# Fitting a minibinder to a VapC family toxin

How does a small protein grip a surface that mixes oily side chains with charged ones? On this type II toxin-antitoxin system VapC family toxin from Actinomycetota, the largely helical site offers valine, isoleucine, leucine, alanine and tyrosine alongside arginines and acidic residues. A partner must cover the nonpolar area while satisfying any polar groups it takes out of water.

Target sequence: MRSGRGTRESGMILVDTSVLVHAVGAEHPLREPGRALIEAVGAGTVAATTTVEVLQEFAHVRAQRRTRADAARLTRAYAALFDPLLRVDAEDLDIGLRLFTEHARLGCLDAVLAAASMRRQHITGIASADSAFGAVAEVTWHDLGDPDLGSILGLSV

Starting minibinder, 86 residues: MRRRFDRREVKKKVEILEFLFDQGILTPESVRAHLEQLEEVVDESADPDSPFGKRLKDIIERYKDAGDDRIAEAIELLKEVIRERD

Structure prediction before any mutation:
Amino acid sequence: MRSGRGTRESGMILVDTSVLVHAVGAEHPLREPGRALIEAVGAGTVAATTTVEVLQEFAHVRAQRRTRADAARLTRAYAALFDPLLRVDAEDLDIGLRLFTEHARLGCLDAVLAAASMRRQHITGIASADSAFGAVAEVTWHDLGDPDLGSILGLSV
Amino acid sequence: MRRRFDRREVKKKVEILEFLFDQGILTPESVRAHLEQLEEVVDESADPDSPFGKRLKDIIERYKDAGDDRIAEAIELLKEVIRERD
């Protein structure tokens, strides 16, 4: 039976910096979607991870908006939540740099993240508020702002 | 190779629960689900009958079916146990 529960358990997604920032950030239309996704990861209903590089970017962004101590505390919590993190390697970088040169809207960190998702069969997509991911044909972008995101990712109500 | 769950893994799970609760990311129902998961981890660990393991299980069992108004209390007790051991 194709409509069973199997689709949401066959792989995992990557989350990017935008998700992490919105989930703990100021009031914003994307805060509640971010919080719901992070809660689902914590509860085990969505399989997700991220990278050290994404966490470093989160810490940088958060420290500029709050304090360095606050940024470090939340970054450690996210590292624990997403453990084990996806290790980025030199081949991810090489492929990511090609995407970076080909896609003007894609930052370098995001390009390498996209490459990391493309290279791993068990990574089924990237959750992000950044529509630049939608330009990369080989990447499945899960728009954090999509009202159907919960249904698509199999989040419990 | 199968890794044993240890006290550091329990501490990590309690810290995740604290984080999500402090940020307002959890519902009370979700907290109970986390406590049940934590109980399974403690039961499968190297020494669930140690003083540390017994204390954690006592807190978890006391609160996993408690009303919503008691969940914050459970988190505070768990935080005290993991912080005082370090």
């Amino acid at each position: 039976m194709r409509s069973g529960r199997g689709t949401r358990e066959s792989g995992m997604i990557l989350v990017d910096t935008s998700v992490l920032v919105h989930a703990v950030g100021a009031e914003h239309p994307l805060r509640e979607p971010g919080r719901a996704l992070i809660e689902a990861v914590g509860a085990g209903t969505v399989a997700a991870t991220t990278t050290v590089e994404v966490l470093q970017e989160f810490a940088h962004v958060r420290a500029q908006r709050r304090t360095r101590a606050d940024a470090a505390r939340l970054t450690r919590a996210y590292a624990a939540l997403f453990d084990p993190l996806l290790r980025v390697d030199a081949e991810d970088l090489d492929i990511g740099l090609r995407l970076f040169t080909e896609h003007a809207r894609l930052g370098c960190l995001d390009a390498v993240l996209a490459a990391a998702s493309m290279r791993r069969q068990h990574i089924t997509g990237i959750a992000s508020a950044d529509s630049a991911f939608g330009a990369v044909a080989e990447v499945t972008w899960h728009d954090l702002g999509d009202p159907d995101l919960g249904s698509i990712l199999g989040l419990s109500v | 190779m199968r890794r044993r769950f240890d006290r550091r893994e329990v501490k990590k799970k309690v810290e995740i629960l604290e984080f999500l609760f402090d940020q307002g990311i959890l519902t009370p129902e979700s907290v109970r689900a986390h406590l049940e998961q934590l109980e399974e981890v403690v039961d499968e660990s190297a020494d669930p009958d140690s003083p540390f393991g017994k204390r954690l299980k006592d807190i978890i069992e006391r609160y996993k079916d408690a009303g919503d108004d008691r969940i914050a209390e459970a988190i505070e007790l768990l935080k005290e146990v993991i912080r005082e051991r370090d």

The binder meets the site with its first two helices and the loop between them. Every mutation is in the binder, and each variant is built on and compared with the reference, the best design so far. All structures and binding outcomes here are computed estimates, and none has been measured.

## p.Ile16Val, p.Ile25Val and p.Gln37Met

What would you expect these mutations to do to binding? They are predicted to weaken it greatly.

In the reference, Ile16 rests on target Ala80 and Leu81, Ile25 lies against target Arg35 and Glu39, and Gln37 hydrogen-bonds to the target's Ala43 backbone. Valine shortens both isoleucines, and methionine lacks glutamine's amide. The variant has no reliable modelled position, and the loss cannot be assigned to one mutation.

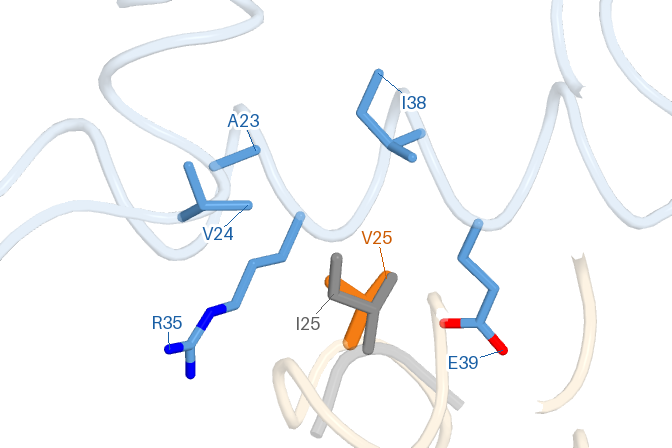
The p.Ile25Val site near target Arg35, Ile38 and Glu39, with the old side chain gray, the new one orange and target residues blue. Only one of the repeated predictions is pictured each time, with dashes for its possible hydrogen bonds; a bond that most other predictions lack is treated as absent in the text.

## p.Phe19Met

Does p.Phe19Met reduce affinity? Yes, the predicted affinity falls.

Phe19, in the first helix, sits against target Leu74, Ala77 and Tyr78. With methionine, the binder cannot be placed confidently. Both side chains are hydrophobic, so the patch probably favors the ring's broad, rigid shape.

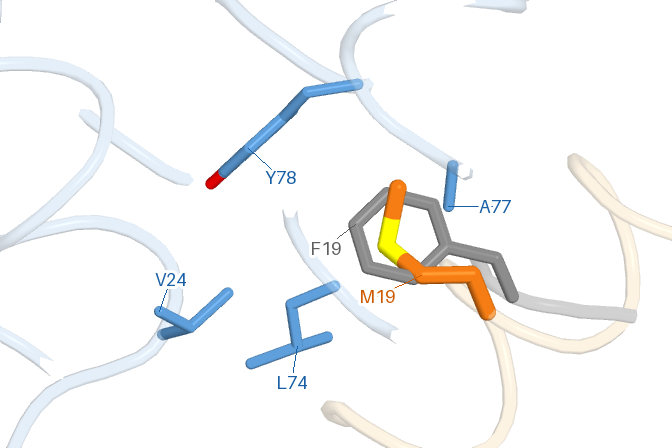
The p.Phe19Met site with target Val24, Leu74, Ala77 and Tyr78.

## p.His34Val

Compared with the reference, does the p.His34Val variant bind better? Yes, far better in the prediction, and it becomes the reference.

His34, in the second helix, presses against target Gly42, which valine only grazes. Elsewhere, binder Gln37 gains a hydrogen bond to the Gly42 backbone, and binder Lys12 now packs against target Asp83. The smaller side chain may let the helices settle more closely onto the site.

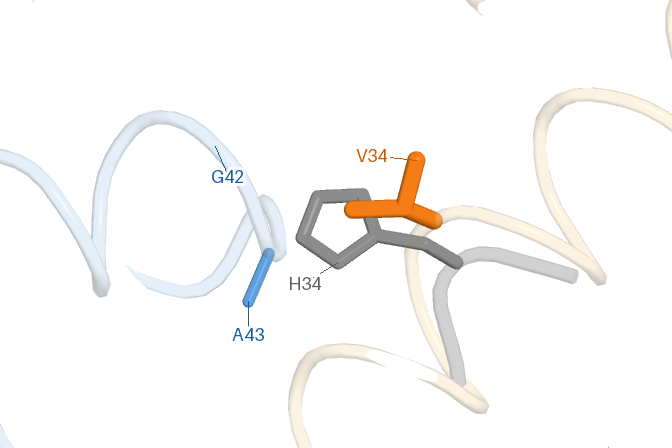
The p.His34Val site with target Gly42 and Ala43.

## p.Glu9Gln and p.Gln23Glu

What does this pair do to the interaction? It loosens the modelled interaction severely.

Gln9 removes a repulsion between binder Glu9 and target Asp83. Glu23 keeps glutamine's contact with target Val24 and its backbone hydrogen bond to Arg35, adding contact with target Leu74 and a salt bridge to Arg73. These apparent gains do not explain the result. Stripping water from a charge beside nonpolar residues may be costly, though neither mutation is isolated.

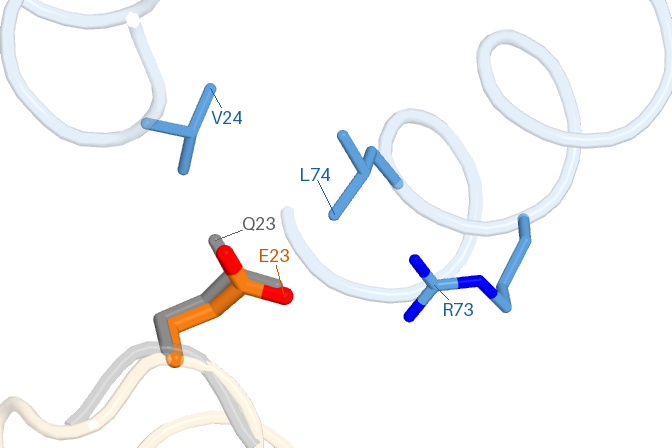
The p.Gln23Glu site with target Val24, Arg73 and Leu74.

## p.Glu15Leu, p.Gln23Glu and p.Gln37Tyr

What are these mutations likely to do to binding? They are expected to diminish it sharply.

Binder Glu15 skims target Arg76, Ala77 and Ala80, while Leu15 makes no lasting contact. Glu23 trades target Val24 for Leu74, and binder Phe19 also loses Val24. Tyr37 gives up glutamine's hydrogen bonds to the target's Gly42 and Ala43 backbone. Any of these changes could contribute.

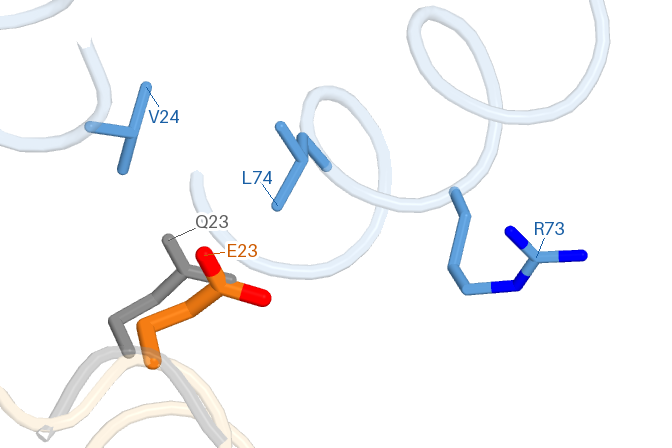
The p.Gln23Glu site beside target Val24, Arg73 and Leu74.

## p.Gln23Glu and p.Gln37Tyr

What would you expect of this pair, with Glu15 left in place? Predicted binding is again much weaker, so the decline does not require Leu15.

Glu23 pairs with target Arg73 and touches Leu74 but leaves Val24. Tyr37 again makes no stable contact, and binder Thr27 loses a backbone hydrogen bond to target Glu39. The new salt bridge seemingly cannot offset these losses.

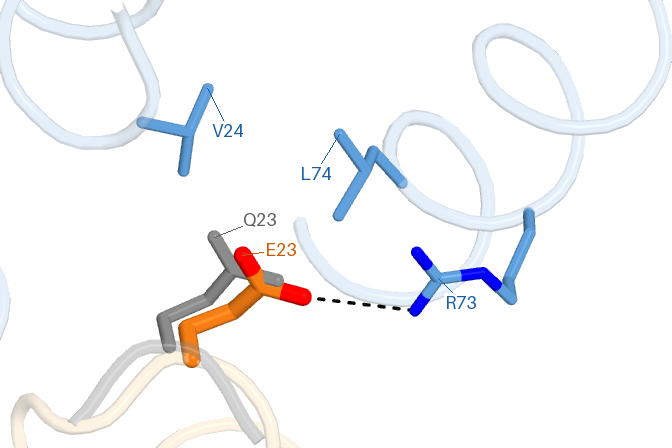
Target Val24, Arg73 and Leu74 around p.Gln23Glu.

## p.Phe19Met in the Val34 background

Does p.Phe19Met reduce the affinity of the present reference? Yes, and the computed drop is large.

Here Phe19 reaches target Val24 as well as Leu74, Ala77 and Tyr78. Methionine again leaves the binder without a dependable placement, suggesting that the ring anchors the interface in both backgrounds.

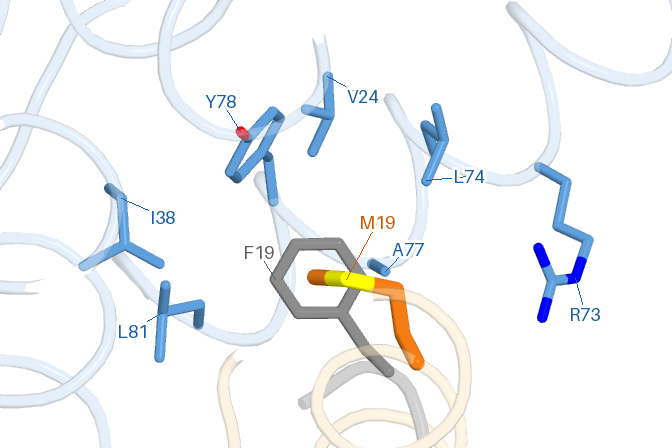
The p.Phe19Met site among target Val24, Ile38, Leu74, Ala77 and Tyr78.

## p.Ile25Asn

Does p.Ile25Asn improve on the reference? No, predicted binding declines.

Ile25, in the loop, lies against target Arg35 and Glu39. Asparagine stays on Arg35 and hydrogen-bonds to its backbone, but loses Glu39. Charged side chains have hydrocarbon stems, and covering these may be worth more than the added bond.

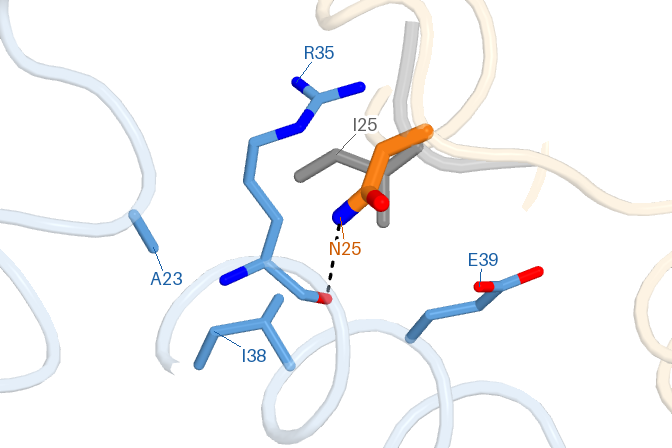
The p.Ile25Asn site with target Arg35, Ile38 and Glu39.

## p.Phe19Ser and p.Leu20Met

What do these neighboring mutations do to the interaction? They loosen it greatly in the prediction, leaving no trustworthy arrangement of the complex.

Serine is small and polar, poorly suited to the nonpolar patch under Phe19. Binder Leu20 only brushes target Ile38 and Gly42. Losing the ring is the likelier cause, given the p.Phe19Met results, although Met20 may contribute.

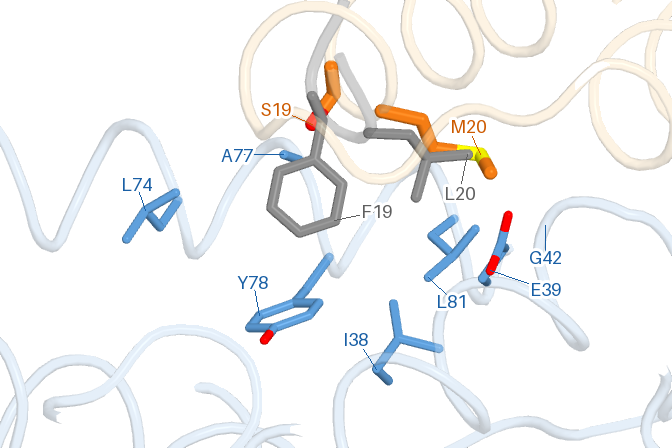
The p.Phe19Ser and p.Leu20Met sites with target Ile38, Gly42, Leu74, Ala77 and Tyr78.

## p.Asp22Gly and p.Ser30Ala

What is this pair likely to do to binding? It is predicted to diminish it heavily.

Binder Asp22 hardly contacts target Arg73, but glycine could destabilize the first helix. Alanine removes the hydroxyl of Ser30, which hydrogen-bonds to target Glu39 from the second helix. The variant's placement is uncertain, so both explanations remain open.

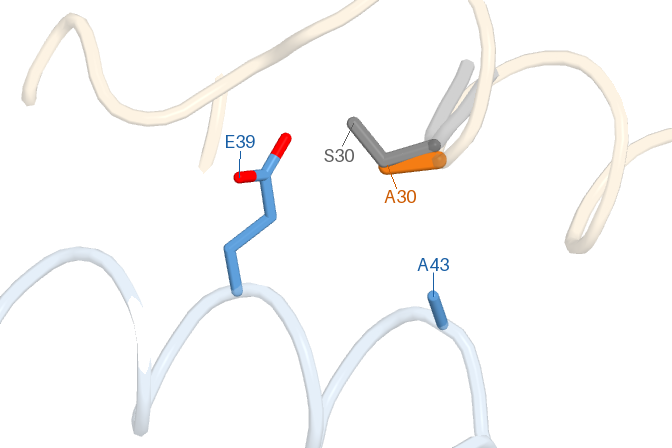
The p.Ser30Ala site with target Glu39 and Ala43.

## p.Ile25Gln

What would you expect p.Ile25Gln to do to binding strength? The prediction is a steep fall.

Like asparagine, glutamine touches target Arg35 and hydrogen-bonds to its backbone while abandoning isoleucine's contact with Glu39. Both amides point to a preference for nonpolar packing here, but the contacts do not show why the longer one fares worse.

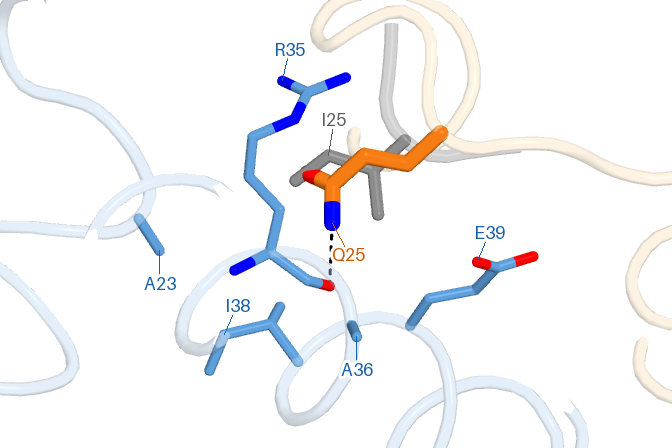
The p.Ile25Gln site with target Arg35, Ile38 and Glu39.

## p.Ile16Val and p.Leu26Arg

Do these mutations reduce affinity? No, they raise the predicted affinity, and both enter the reference.

Val16 preserves isoleucine's packing on target Ala80 and Leu81. In the loop, Arg26 is as marginal to target Glu39 as leucine is, so no salt bridge explains the gain. Binder Ile25 picks up target Ile38, while binder Thr27 stops packing against Glu39. A subtle loop adjustment may help, but neither mutation earns separate credit. Val16, also present in the first variant, is evidently acceptable in this setting.

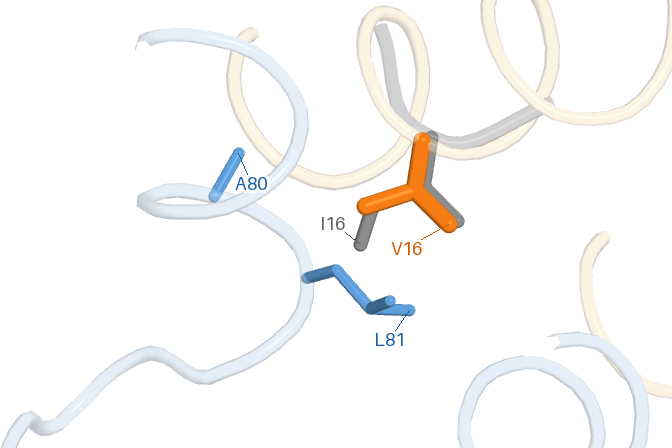
The p.Ile16Val site with target Ala80 and Leu81.

## p.Glu15Thr, p.Val31Ile and p.Arg32Lys

Does this variant bind better than the reference? Yes, computed binding improves, and all three mutations are carried forward.

Glu15 now rests on target Ala80, and threonine extends that contact to Ala77. A compact, uncharged side chain plausibly suits these alanines. Binder positions 31 and 32, in the second helix, have no persistent target contact before or after, yet they could act through the fold, so the credit stays with the group.

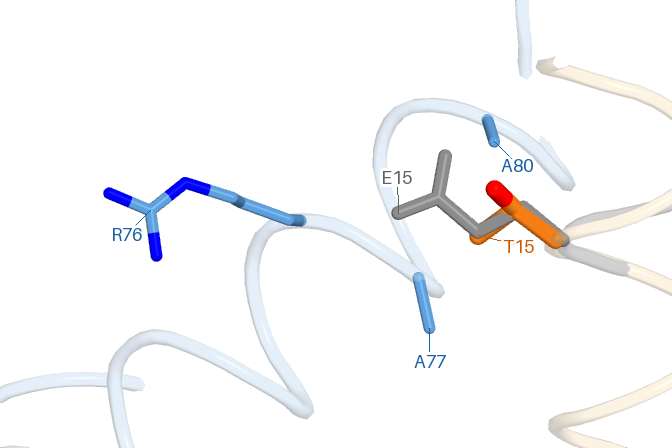
The p.Glu15Thr site with target Arg76, Ala77 and Ala80.

## p.Arg8Glu and p.Thr15Leu

What does this pair do to the interaction? Nothing notable in the prediction, and the reference stands.

Binder position 8 makes no regular target contact with either charge. Leu15 keeps threonine's contacts with target Ala77 and Ala80 and adds Arg76. The extra reach brings no apparent benefit, unless the charge reversal masks it.

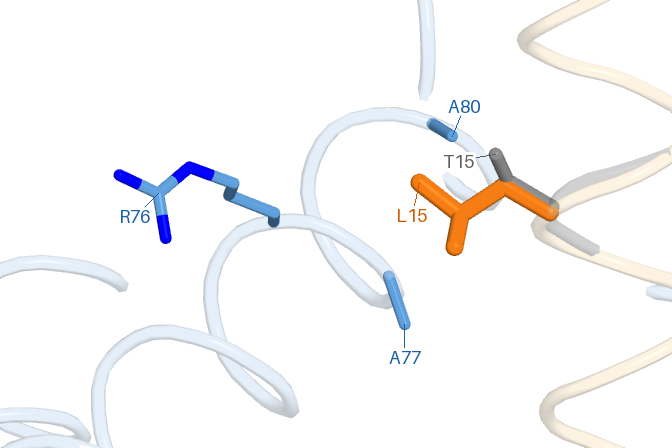
The p.Thr15Leu site with target Arg76, Ala77 and Ala80.

## p.Lys12Pro, p.Ile25Leu and p.Arg26Lys

What are these mutations likely to do to binding? A large predicted loss follows.

Lys12 packs against target Ala80 and Asp83 and forms a salt bridge with the latter. Proline retains only a glancing touch on Ala80 and may distort the first helix. Leu25 keeps isoleucine's partners, target Arg35, Ile38 and Glu39, and Lys26 stays peripheral. Binder Glu9's repulsion with Asp83 disappears, without rescuing the variant. Proline is the leading suspect, though it is not tested alone.

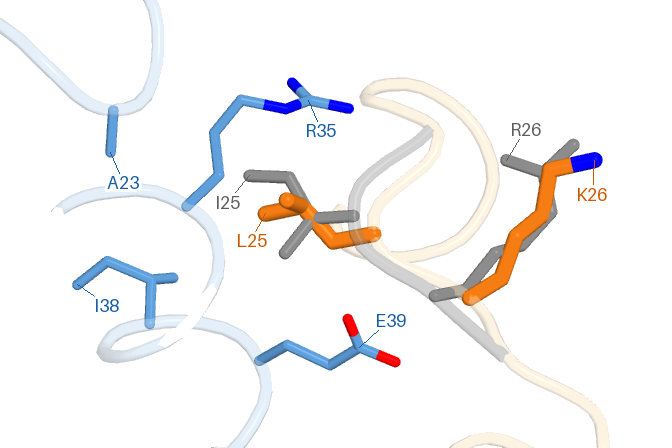
The p.Ile25Leu and p.Arg26Lys sites with target Arg35, Ile38 and Glu39.

## p.Asp22Glu and p.Glu29Gly

What would you expect these mutations to do to binding? Predicted strength stays about the same, and neither is kept.

The longer Glu22 forms a salt bridge with target Arg73, which Asp22 does not steadily reach. Binder position 29 remains out of contact. An exposed ion pair may be worth little in water, or glycine in the second helix may cancel its benefit.

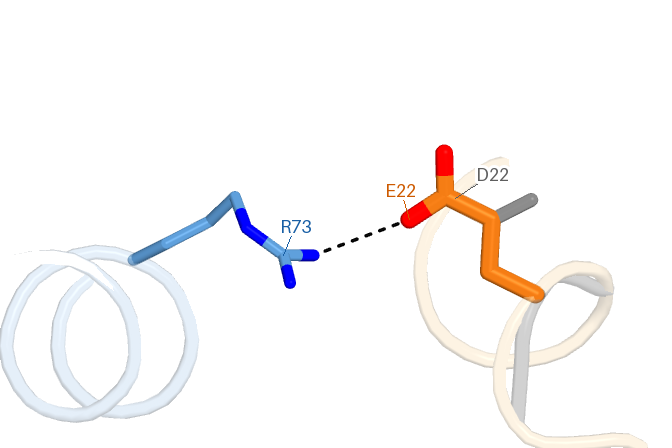
The p.Asp22Glu site with target Arg73.

## p.Gln37Tyr

Does p.Gln37Tyr alone reduce affinity? Yes, predicted affinity is lower.

Glutamine's amide hydrogen-bonds to the backbone of target Gly42 and Ala43, at the end of a helix. Tyrosine instead lies against target Arg5, which also gains a salt bridge from binder Glu40. These contacts apparently cannot replace the backbone bonds, which are also missing from the earlier Tyr37 variants.

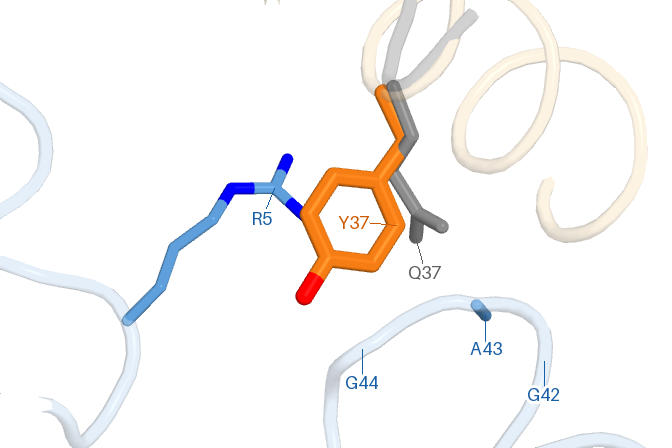
The p.Gln37Tyr site with target Arg5, Gly42, Ala43 and Gly44.

## p.Gln23Glu, p.Arg26Leu and p.Gln37Tyr

Does this combination improve on the reference? No, it is predicted to bind far more weakly.

Glu23 again exchanges target Val24 for Leu74 and a salt bridge to Arg73. Leu26 remains marginal, and Tyr37 only grazes target Gly42. Binder Val34 gains target Ala43, but binder Ile25 loses target Ile38. The decline exceeds that of p.Gln37Tyr alone, implicating Glu23, Leu26 or both.

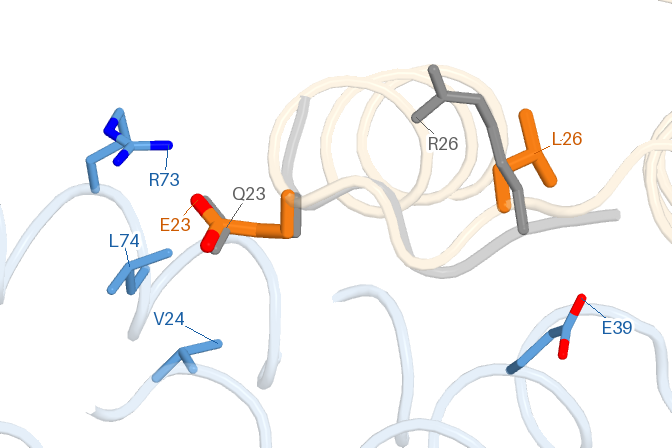
The p.Gln23Glu and p.Arg26Leu sites with target Val24, Glu39, Arg73 and Leu74.

## What this target wants from a binder

The best design carries p.Glu15Thr, p.Ile16Val, p.Leu26Arg, p.Val31Ile, p.Arg32Lys and p.His34Val. It is predicted to bind far better than the start, with a confidently modelled interface.

Final sequence: MRRRFDRREVKKKVTVLEFLFDQGIRTPESIKAVLEQLEEVVDESADPDSPFGKRLKDIIERYKDAGDDRIAEAIELLKEVIRERD

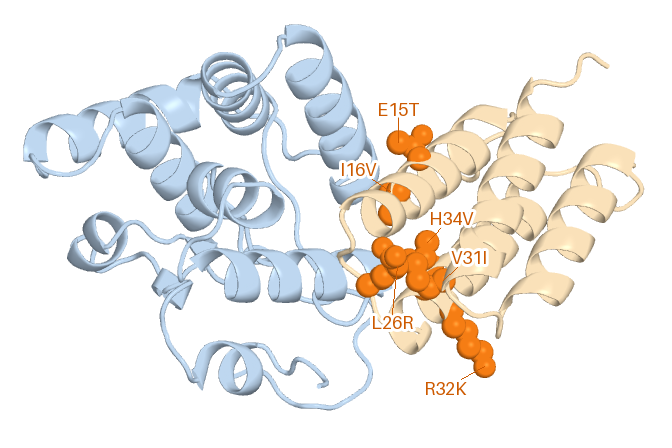
The final complex, with the target pale blue, the binder pale orange and side chains that differ from the start shown as orange spheres.

The predictions favor a nonpolar center built on binder Phe19, whose ring covers target Val24, Ile38, Leu74, Ala77 and Tyr78. Beside it, compact Thr15 and Val16 suit the surface around target Ala80, and hydrophobic Ile25 spans target Arg35, Ile38 and Glu39. Opposite target Gly42, valine in place of histidine at binder position 34 gives the only large predicted gain from a single mutation.

Around this center, the favored design keeps Gln37 bonded to the target's Gly42 and Ala43 backbone, Thr27 and Ser30 bonded to target Glu39, and Lys12 paired with target Asp83. The backbones of binder Gln23 and Gly24 hold target Arg35. Of these positions, only 37 is tested alone.

The predictions argue against replacing the ring at binder position 19, or placing an amide at 25 or tyrosine at 37. Less directly, since they appear only in combinations, they disfavor proline at 12 and glutamate at 23. No variant that adds a salt bridge to target Arg73 improves predicted binding, so preserving the nonpolar fit and the existing hydrogen bonds looks the better course.